How does a protein grip a surface where greasy side chains sit among charges and exposed backbone? It has to cover the nonpolar parts without crowding them, and offer partners to any polar groups it buries. That is the problem posed by this site on an MmcQ/YjbR family DNA-binding protein from Nocardia.

The target sequence is: MPIFKVAGKLFLTLPEEETSMAVRCPIVDRDELVLAEPAKFWIADHEANNPWVRVRLAALDDREELTAIVTDSWRLAAPRALLEDAGS

The binder is a nanobody, which starts as: EVQLVESGGGLVQPGGSLRLSCAASGRDFFIVDVGWFRQAPGKGRELVASILFEVGETYYPDSVEGRFTISRDNAKRMVYLQMNSLRAEDTAVYYCAALVLLPSRTLREYWGQGTQVTVSS

The two are predicted to dock like this:
């Protein structure tokens, strides 16, 4: 049962090893993350043209970094009306 | 290990209310996301509410809009589902499920055993 969906959209997937995750990330932002922090982020070959980034869980600094990454992906998947007032 | 235990189910008349609780127990774990799911006989399991545990953002499908409210208590590691204006079609086994970061730096999904909610006149 996918707990990793909001409004029927995936916001997170887990590989079988459970030591990494894939989350939604706009391609421009993803490419910058991989360049800046290749120890934390990479792009799977089959996802090169999709707005997803892979994350090494052990490389994250803390729980707050994990929360921010997951929250950003969740918000990209969520219906606009559920997130906030019409935020600017 | 992490365990989730639901409570608060029962028999209630249409239009009534129930409050479900989900207690998360274990050592050295971090809750990322929690959802309430339900499964009626012969049907698939469906999400009825979810919450990003630390930030408190919530989601509800249209079928429970305005009737169900998810909330959490970070200090007690508790998640609640307030169910109002209950209908016969809300009759199901209700499960809590959590996405958890373990000390081994793995993300894992945990499920409770479920609690029965029956809405009947």
């Amino acid at each position: 049962m996918p707990i990793f969906k909001v409004a029927g959209k995936l916001f997170l997937t887990l590989p079988e090893e459970e030591t990494s995750m894939a989350v939604r990330c706009p391609i421009v932002d993803r490419d910058e993350l991989v360049l800046a922090e290749p120890a934390k982020f990479w792009i799977a070959d089959h996802e090169a043209n999709n707005p997803w980034v892979r994350v090494r869980l052990a490389a994250l600094d803390d729980r707050e970094e994990l929360t921010a990454i997951v929250t950003d992906s969740w918000r990209l998947a969520a219906p606009r009306a559920l997130l906030e007032d019409a935020g600017s | 290990e992490v365990q989730l235990v639901e409570s608060g189910g029962g028999l209630v008349q249409p239009g009534g209310s129930l409050r479900l609780s989900c207690a998360a127990s274990g050592r050295d774990f971090f809750i990322v996301d929690v959802g309430w799911f339900r499964q009626a006989p012969g049907k698939g399991r469906e999400l009825v509410a979810s919450i990003l545990f630390e930030v408190g953002e919530t989601y509800y499908p249209d079928s429970v809009e305005g009737r169900f409210t998810i909330s959490r208590d970070n200090a007690k590691r508790m998640v609640y589902l307030q169910m109002n204006s209950l209908r016969a079609e809300d009759t199901a086994v209700y499960y809590c499920a959590a996405l958890v970061l373990l000390p081994s730096r793995t993300l894992r999904e945990y499920w409770g055993q479920g609690t029965q909610v029956t809405v009947s006149s």

Every structure here is a computer model, and every verdict on binding is a prediction drawn from it rather than a measurement. Residues are numbered sequentially along each chain, not by an antibody scheme. Each candidate carries swaps in the binder and is compared with the current lead, the best design so far.

What happens with Val32Arg, in CDR1? Prediction: a large loss. Val32 rests against target Val70, and with arginine the model finds no reliable way to dock the binder. A long, charged side chain probably suits this nonpolar spot poorly.

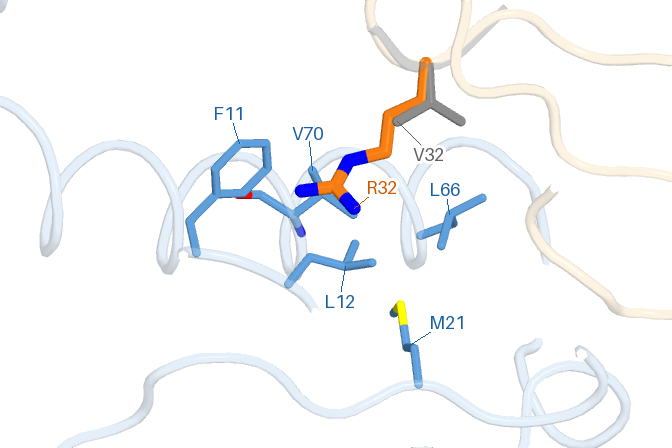
Val32Arg overlaid on the earlier pose near target Leu66 and Val70, with the old side chain gray, the new one orange and target residues blue. Throughout, dashed lines are the polar contacts of just the one model drawn; the text follows the consensus of the predictions, so the two can differ.

How does Leu107Phe fare in CDR3? Prediction: it is expected to hurt badly. Leu107 nestles among target Leu14, Met21 and Leu57 while its backbone hydrogen-bonds to that of target Glu18. Phenylalanine yields no dependable pose, perhaps because the rigid ring does not fit.

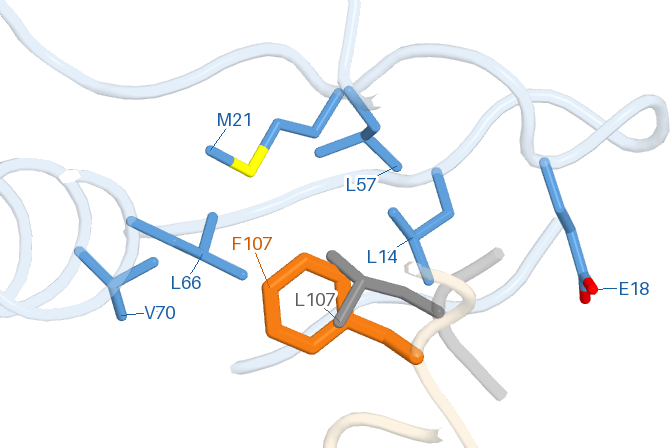
Leu107Phe with target Leu14, Glu18, Met21 and Leu57.

What about Ala98Trp/Leu107Lys/Arg108Tyr, all in CDR3? Prediction: a steep loss. In the lead, Ala98 grazes target Ile3, Leu107 fills its nonpolar pocket, and Arg108 forms a salt bridge with target Glu18. The candidate has no trustworthy pose. Added bulk, a buried charge or the missing bridge could each be responsible.

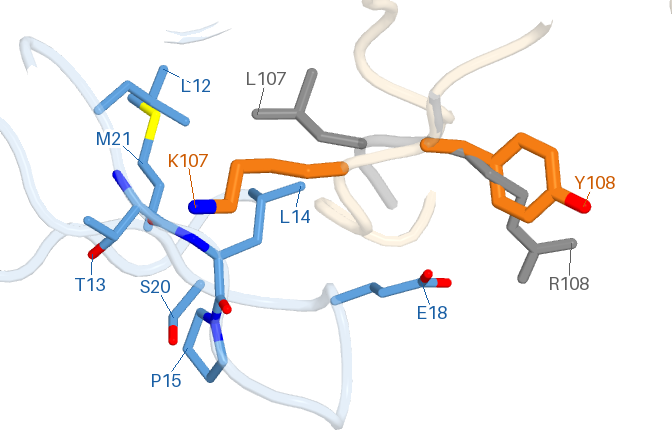
Leu107Lys/Arg108Tyr overlaid on the earlier pose, near target Leu14, Glu18 and Met21.

Does Tyr59Asn, in CDR2, make a difference? Prediction: essentially no change. Tyrosine lies against target Val6, Ala7 and Leu82. Asparagine keeps Val6, gives up Leu82 and hydrogen-bonds to the Ala7 backbone, while binder Leu52 picks up target Phe11. The trade appears even, and the lead keeps tyrosine.

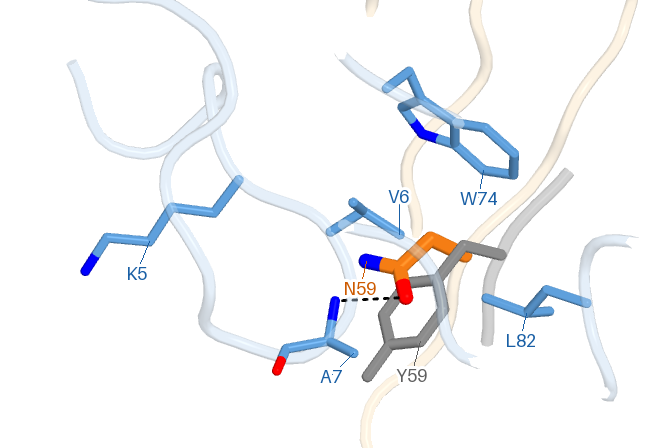
Tyr59Asn with target Val6, Ala7 and Leu82.

What does Phe30Ala do in CDR1? Prediction: it is expected to hurt. The ring covers target Arg63 and Leu66, whereas alanine reaches only Arg63. A new salt bridge from binder Glu54 to Arg63 apparently cannot repay the lost nonpolar contact.

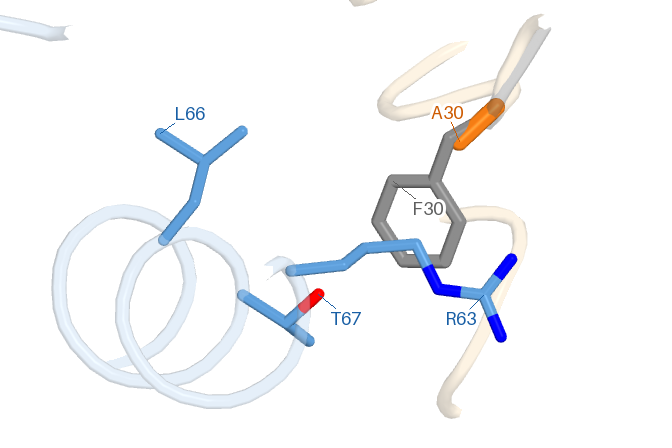
Phe30Ala with target Arg63, Leu66 and Thr67.

And Leu99Trp, in CDR3? Prediction: a heavy loss. Leu99 sits against target Phe4 and Leu12, and tryptophan leaves the docking uncertain. Both are hydrophobic, so the likely trouble is the size of the double ring.

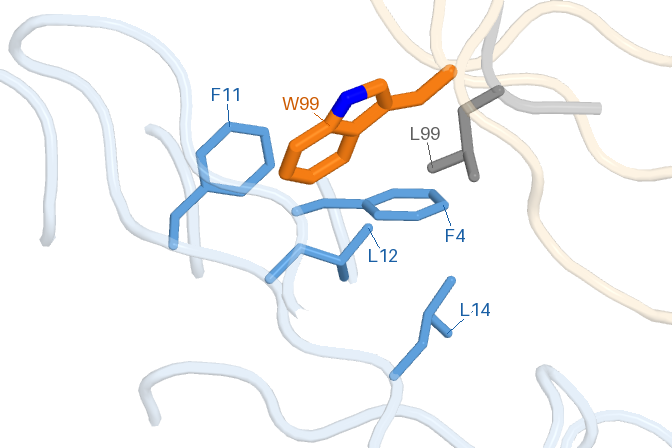
Leu99Trp with target Phe4, Phe11, Leu12 and Leu14.

How does Leu101Phe, in the same loop, compare? Prediction: a gain. Leucine touches only target Leu66, while phenylalanine spans Leu66 and Leu57. There seems to be room here for a ring to cover more hydrophobic surface. This candidate becomes the current lead.

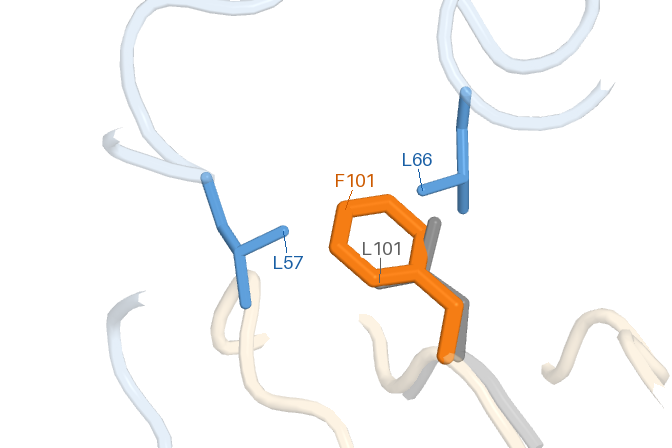
Leu101Phe with target Leu57 and Leu66.

What follows from Glu109Leu, late in CDR3? Prediction: it is expected to help. In the current lead, glutamate leans on target Ile3. Leucine contacts both Ile3 and Met1, and binder Leu52 gains target Phe11. An uncharged, greasy side chain plausibly suits these neighbors better, and the swap is carried forward.

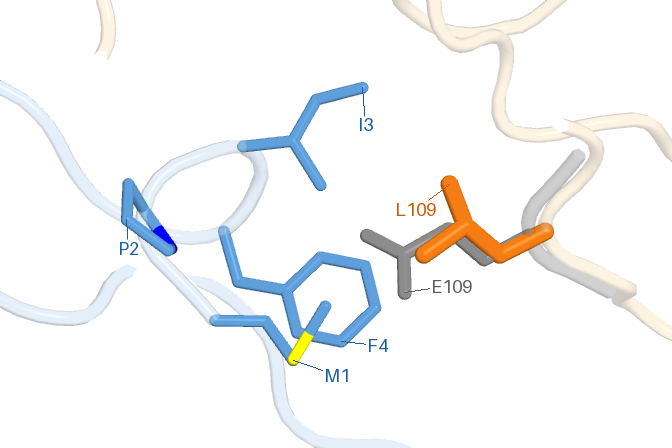
Glu109Leu with target Met1, Pro2, Ile3 and Phe4.

What if Gly35Asp is made in CDR1? Prediction: a loss. Glycine only brushes target Ile3. Aspartate hydrogen-bonds to the backbone of target Gly8, but the pose shifts. The binder gains contacts with target Lys9, Trp74 and Arg75, while its Phe37 loses Pro2 and Ile3 and its Leu52 loses Phe11. The new bond seems to cost better packing elsewhere.

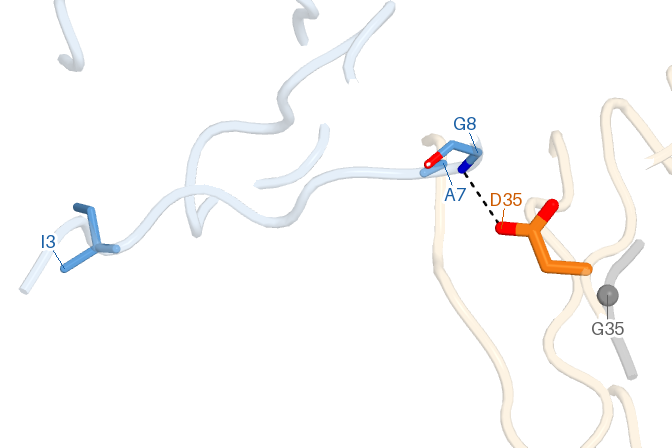
Gly35Asp with target Ile3, Ala7 and Gly8.

Where does Leu52Gly, in CDR2, leave the design? Prediction: it is expected to hurt severely. Leu52 contacts target Phe11, Thr71 and Trp74, and with glycine no convincing pose emerges. Removing the side chain probably leaves a hole and may loosen the loop.

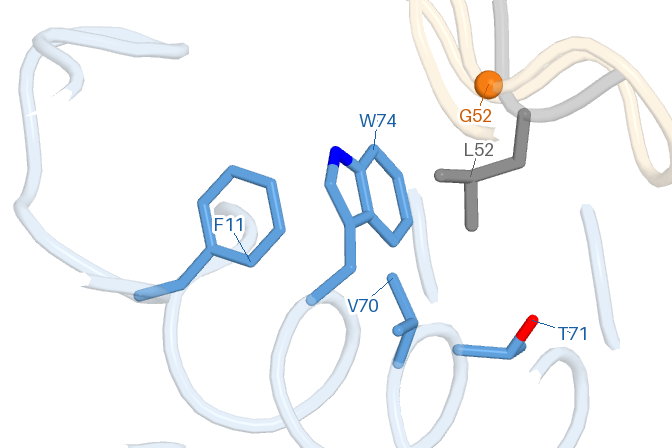
Leu52Gly with target Phe11, Thr71 and Trp74.

What comes of Leu107Ile? Prediction: a large loss. Isoleucine keeps target Leu14, Leu57 and the backbone bond to Glu18, but no longer reaches Met21. Since the two residues are isomers, the pocket appears to care about where the side chain branches as well as its size.

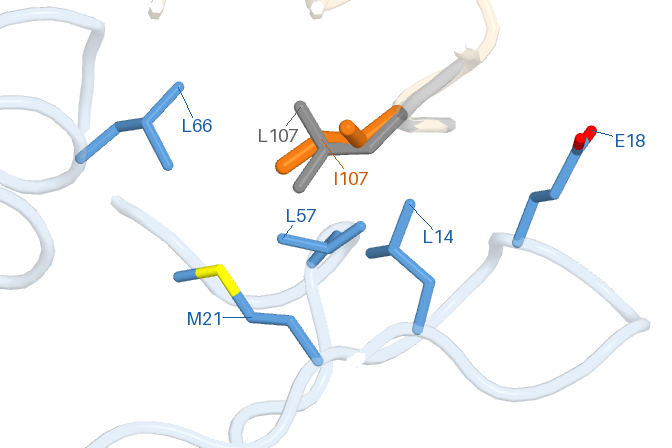
Leu107Ile with target Leu14, Glu18, Met21 and Leu57.

What about Asp33Glu/Tyr59Asp/Arg105Phe, one swap in each CDR? Prediction: together they are expected to help. The longer Glu33 adds target Phe11 to its Ile3 contact. Asp59 keeps target Val6, drops Leu82 and hydrogen-bonds to the Ala7 backbone. Phe105 still lies on target Ala58 but gives up arginine's bonds to the backbone of Leu57, Ala58 and Leu60. This candidate alone cannot assign credit, and all three swaps enter the current lead.

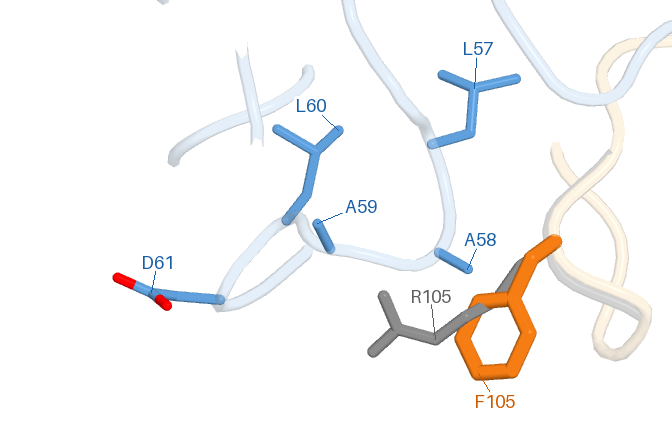
Arg105Phe with target Leu57, Ala58 and Leu60.

What does the reversal Phe105Arg show? Prediction: about the same binding. Arginine restores those backbone bonds and keeps the Ala58 contact, perhaps paying as much to shed water as the bonds return. Position 105 is therefore unlikely to explain the preceding gain, and phenylalanine stays.

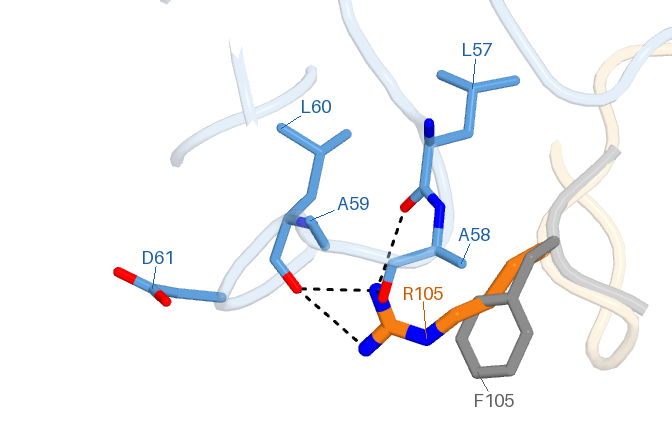
Phe105Arg with target Leu57, Ala58 and Leu60.

And the reversal Asp59Tyr? Prediction: a large loss. Tyrosine touches target Val6 and Ala7 but lacks the backbone bond, and binder Leu47, Glu54 and Val55 lose target Pro2, Thr67 and Thr71, respectively. Asp59 evidently matters in this lead. Yet asparagine made a similar bond earlier without benefit, so charge or the accompanying swaps may contribute.

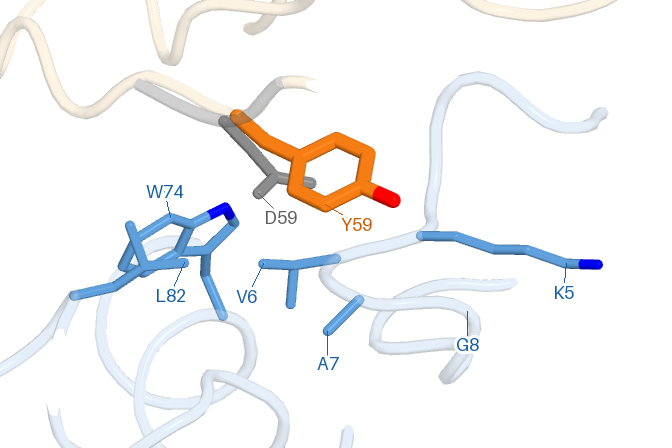
Asp59Tyr with target Val6, Ala7 and Leu82.

How does Leu52Val turn out? Prediction: it is expected to hurt greatly. Leucine here lies against target Thr71 and Trp74, and valine, like glycine, gives no reliable pose. The position seems to need leucine's reach as well as its nonpolar character.

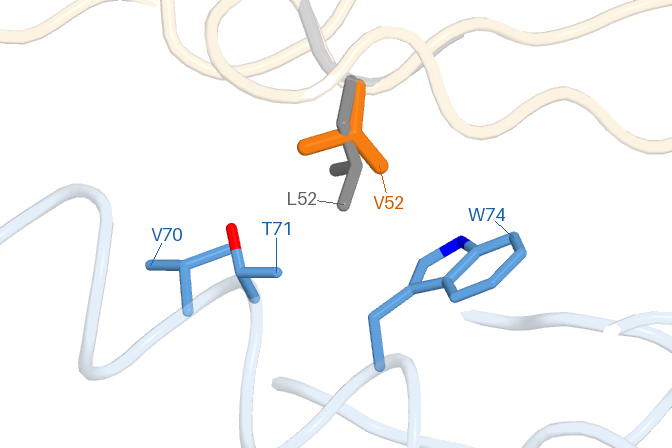
Leu52Val overlaid on the earlier pose, near target Val70, Thr71 and Trp74.

What is the effect of Leu109Asn? Prediction: a sharp loss. Leucine presses on target Ile3, whereas asparagine only skims Met1, Ile3 and Phe4, and binder Val55 loses target Thr71. As with glutamate, a polar end group seems a poorer match for this greasy stretch.

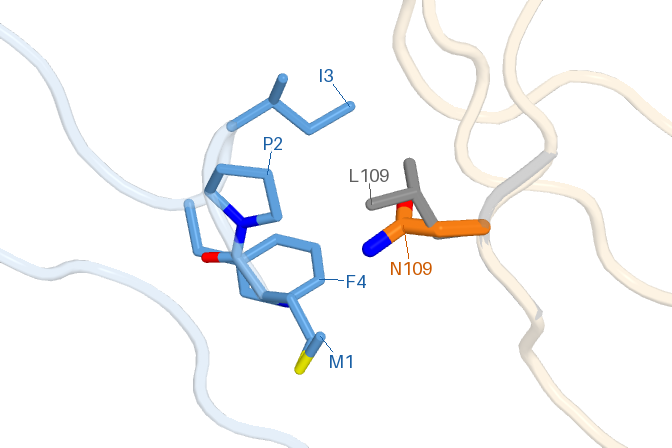
Leu109Asn with target Met1, Ile3 and Phe4.

What happens with Glu33Tyr/Phe105Arg/Thr106Arg? Prediction: no appreciable change. Tyr33 keeps target Phe11, adds Phe4 and Trp74, and hydrogen-bonds to the Ile3 backbone it formerly leaned on. Arg105 regains its backbone bonds, Arg106 adds target Thr19 to Glu18, and binder Leu109 reaches Phe4. However, binder Phe30 loses target Leu66, and Phe37 and Leu47 lose Pro2. These changes may cancel, and the lead stands.

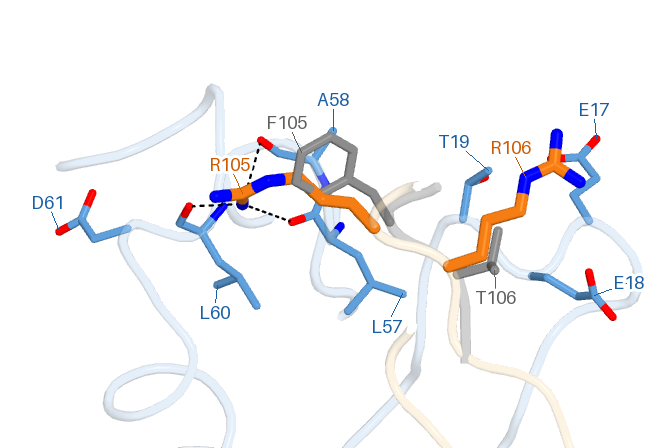
Phe105Arg/Thr106Arg with target Glu18, Thr19, Leu57 and Ala58.

How does Val55Ile/Leu99Tyr/Phe105Ile fare? Prediction: a major loss. In the lead, Val55 of CDR2 touches target Thr71, Leu99 meets Phe4 and Leu12, and Phe105 covers Ala58. The candidate cannot be docked with confidence. Tyr99 is a suspect, given the result with tryptophan, but no swap is isolated.

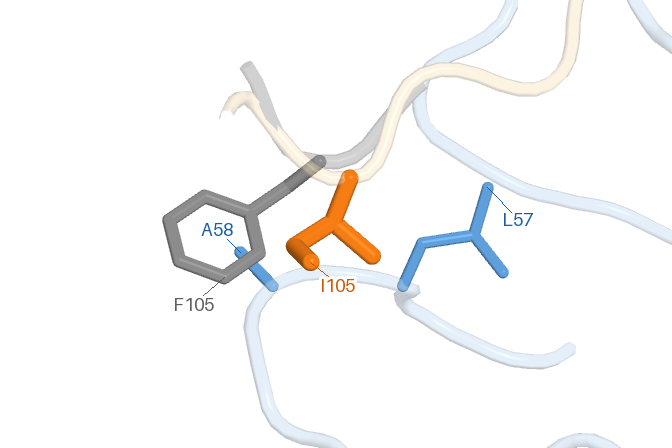
Phe105Ile overlaid on the earlier pose, near target Leu57 and Ala58.

Does Phe105Tyr shift the balance? Prediction: binding holds level. Tyrosine keeps target Ala58 and adds Leu57, without apparent benefit. The position seems to accept several large side chains, and the lead retains phenylalanine.

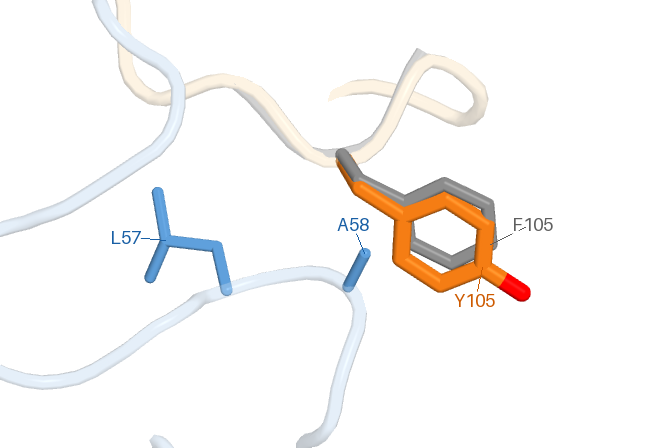
Phe105Tyr with target Leu57 and Ala58.

The best design overall carries Asp33Glu/Tyr59Asp/Leu101Phe/Arg105Phe/Glu109Leu. It has a confidently modeled interface and is predicted to bind far better than the start.

Its sequence is: EVQLVESGGGLVQPGGSLRLSCAASGRDFFIVEVGWFRQAPGKGRELVASILFEVGETDYPDSVEGRFTISRDNAKRMVYLQMNSLRAEDTAVYYCAALVFLPSFTLRLYWGQGTQVTVSS

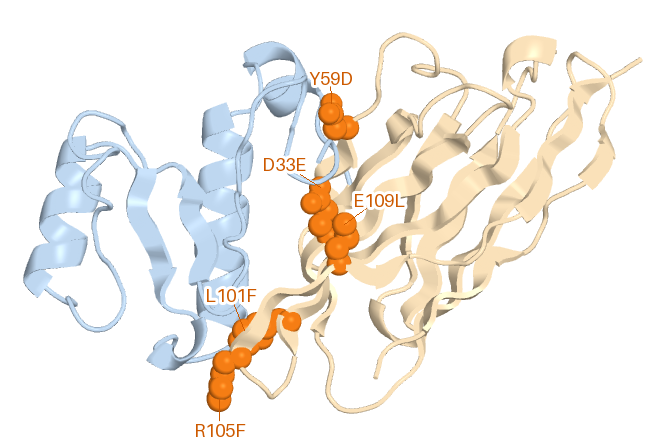
The final complex, with the target pale blue, the binder pale orange and the side chains that differ from the start as orange spheres.

What, then, does this target want? The predictions favor nonpolar side chains matched closely to their spaces. They keep the binder's Leu107 among target Leu14, Met21 and Leu57, its Leu99 against Phe4 and Leu12, its Leu52 against Thr71 and Trp74, and its Val32 on Val70. They favor phenylalanine at binder positions 30 and 101, both on target Leu66, and leucine at 109, beside target Ile3.

Among polar contacts, the predictions favor binder Asp59 at the target's Ala7 backbone, at least in the final setting. Salt bridges from binder Glu57 to target Arg75 and from binder Arg108 to target Glu18 persist, though neither is tested alone. Binder position 105 takes arginine, phenylalanine or tyrosine about equally.

The predictions argue against arginine at binder position 32, aspartate at 35, tryptophan at 99, polar residues at 109, shortening 30 or 52, and even conservative swaps at 107. They give little reason to add a hydrogen bond when it costs well-fitted packing.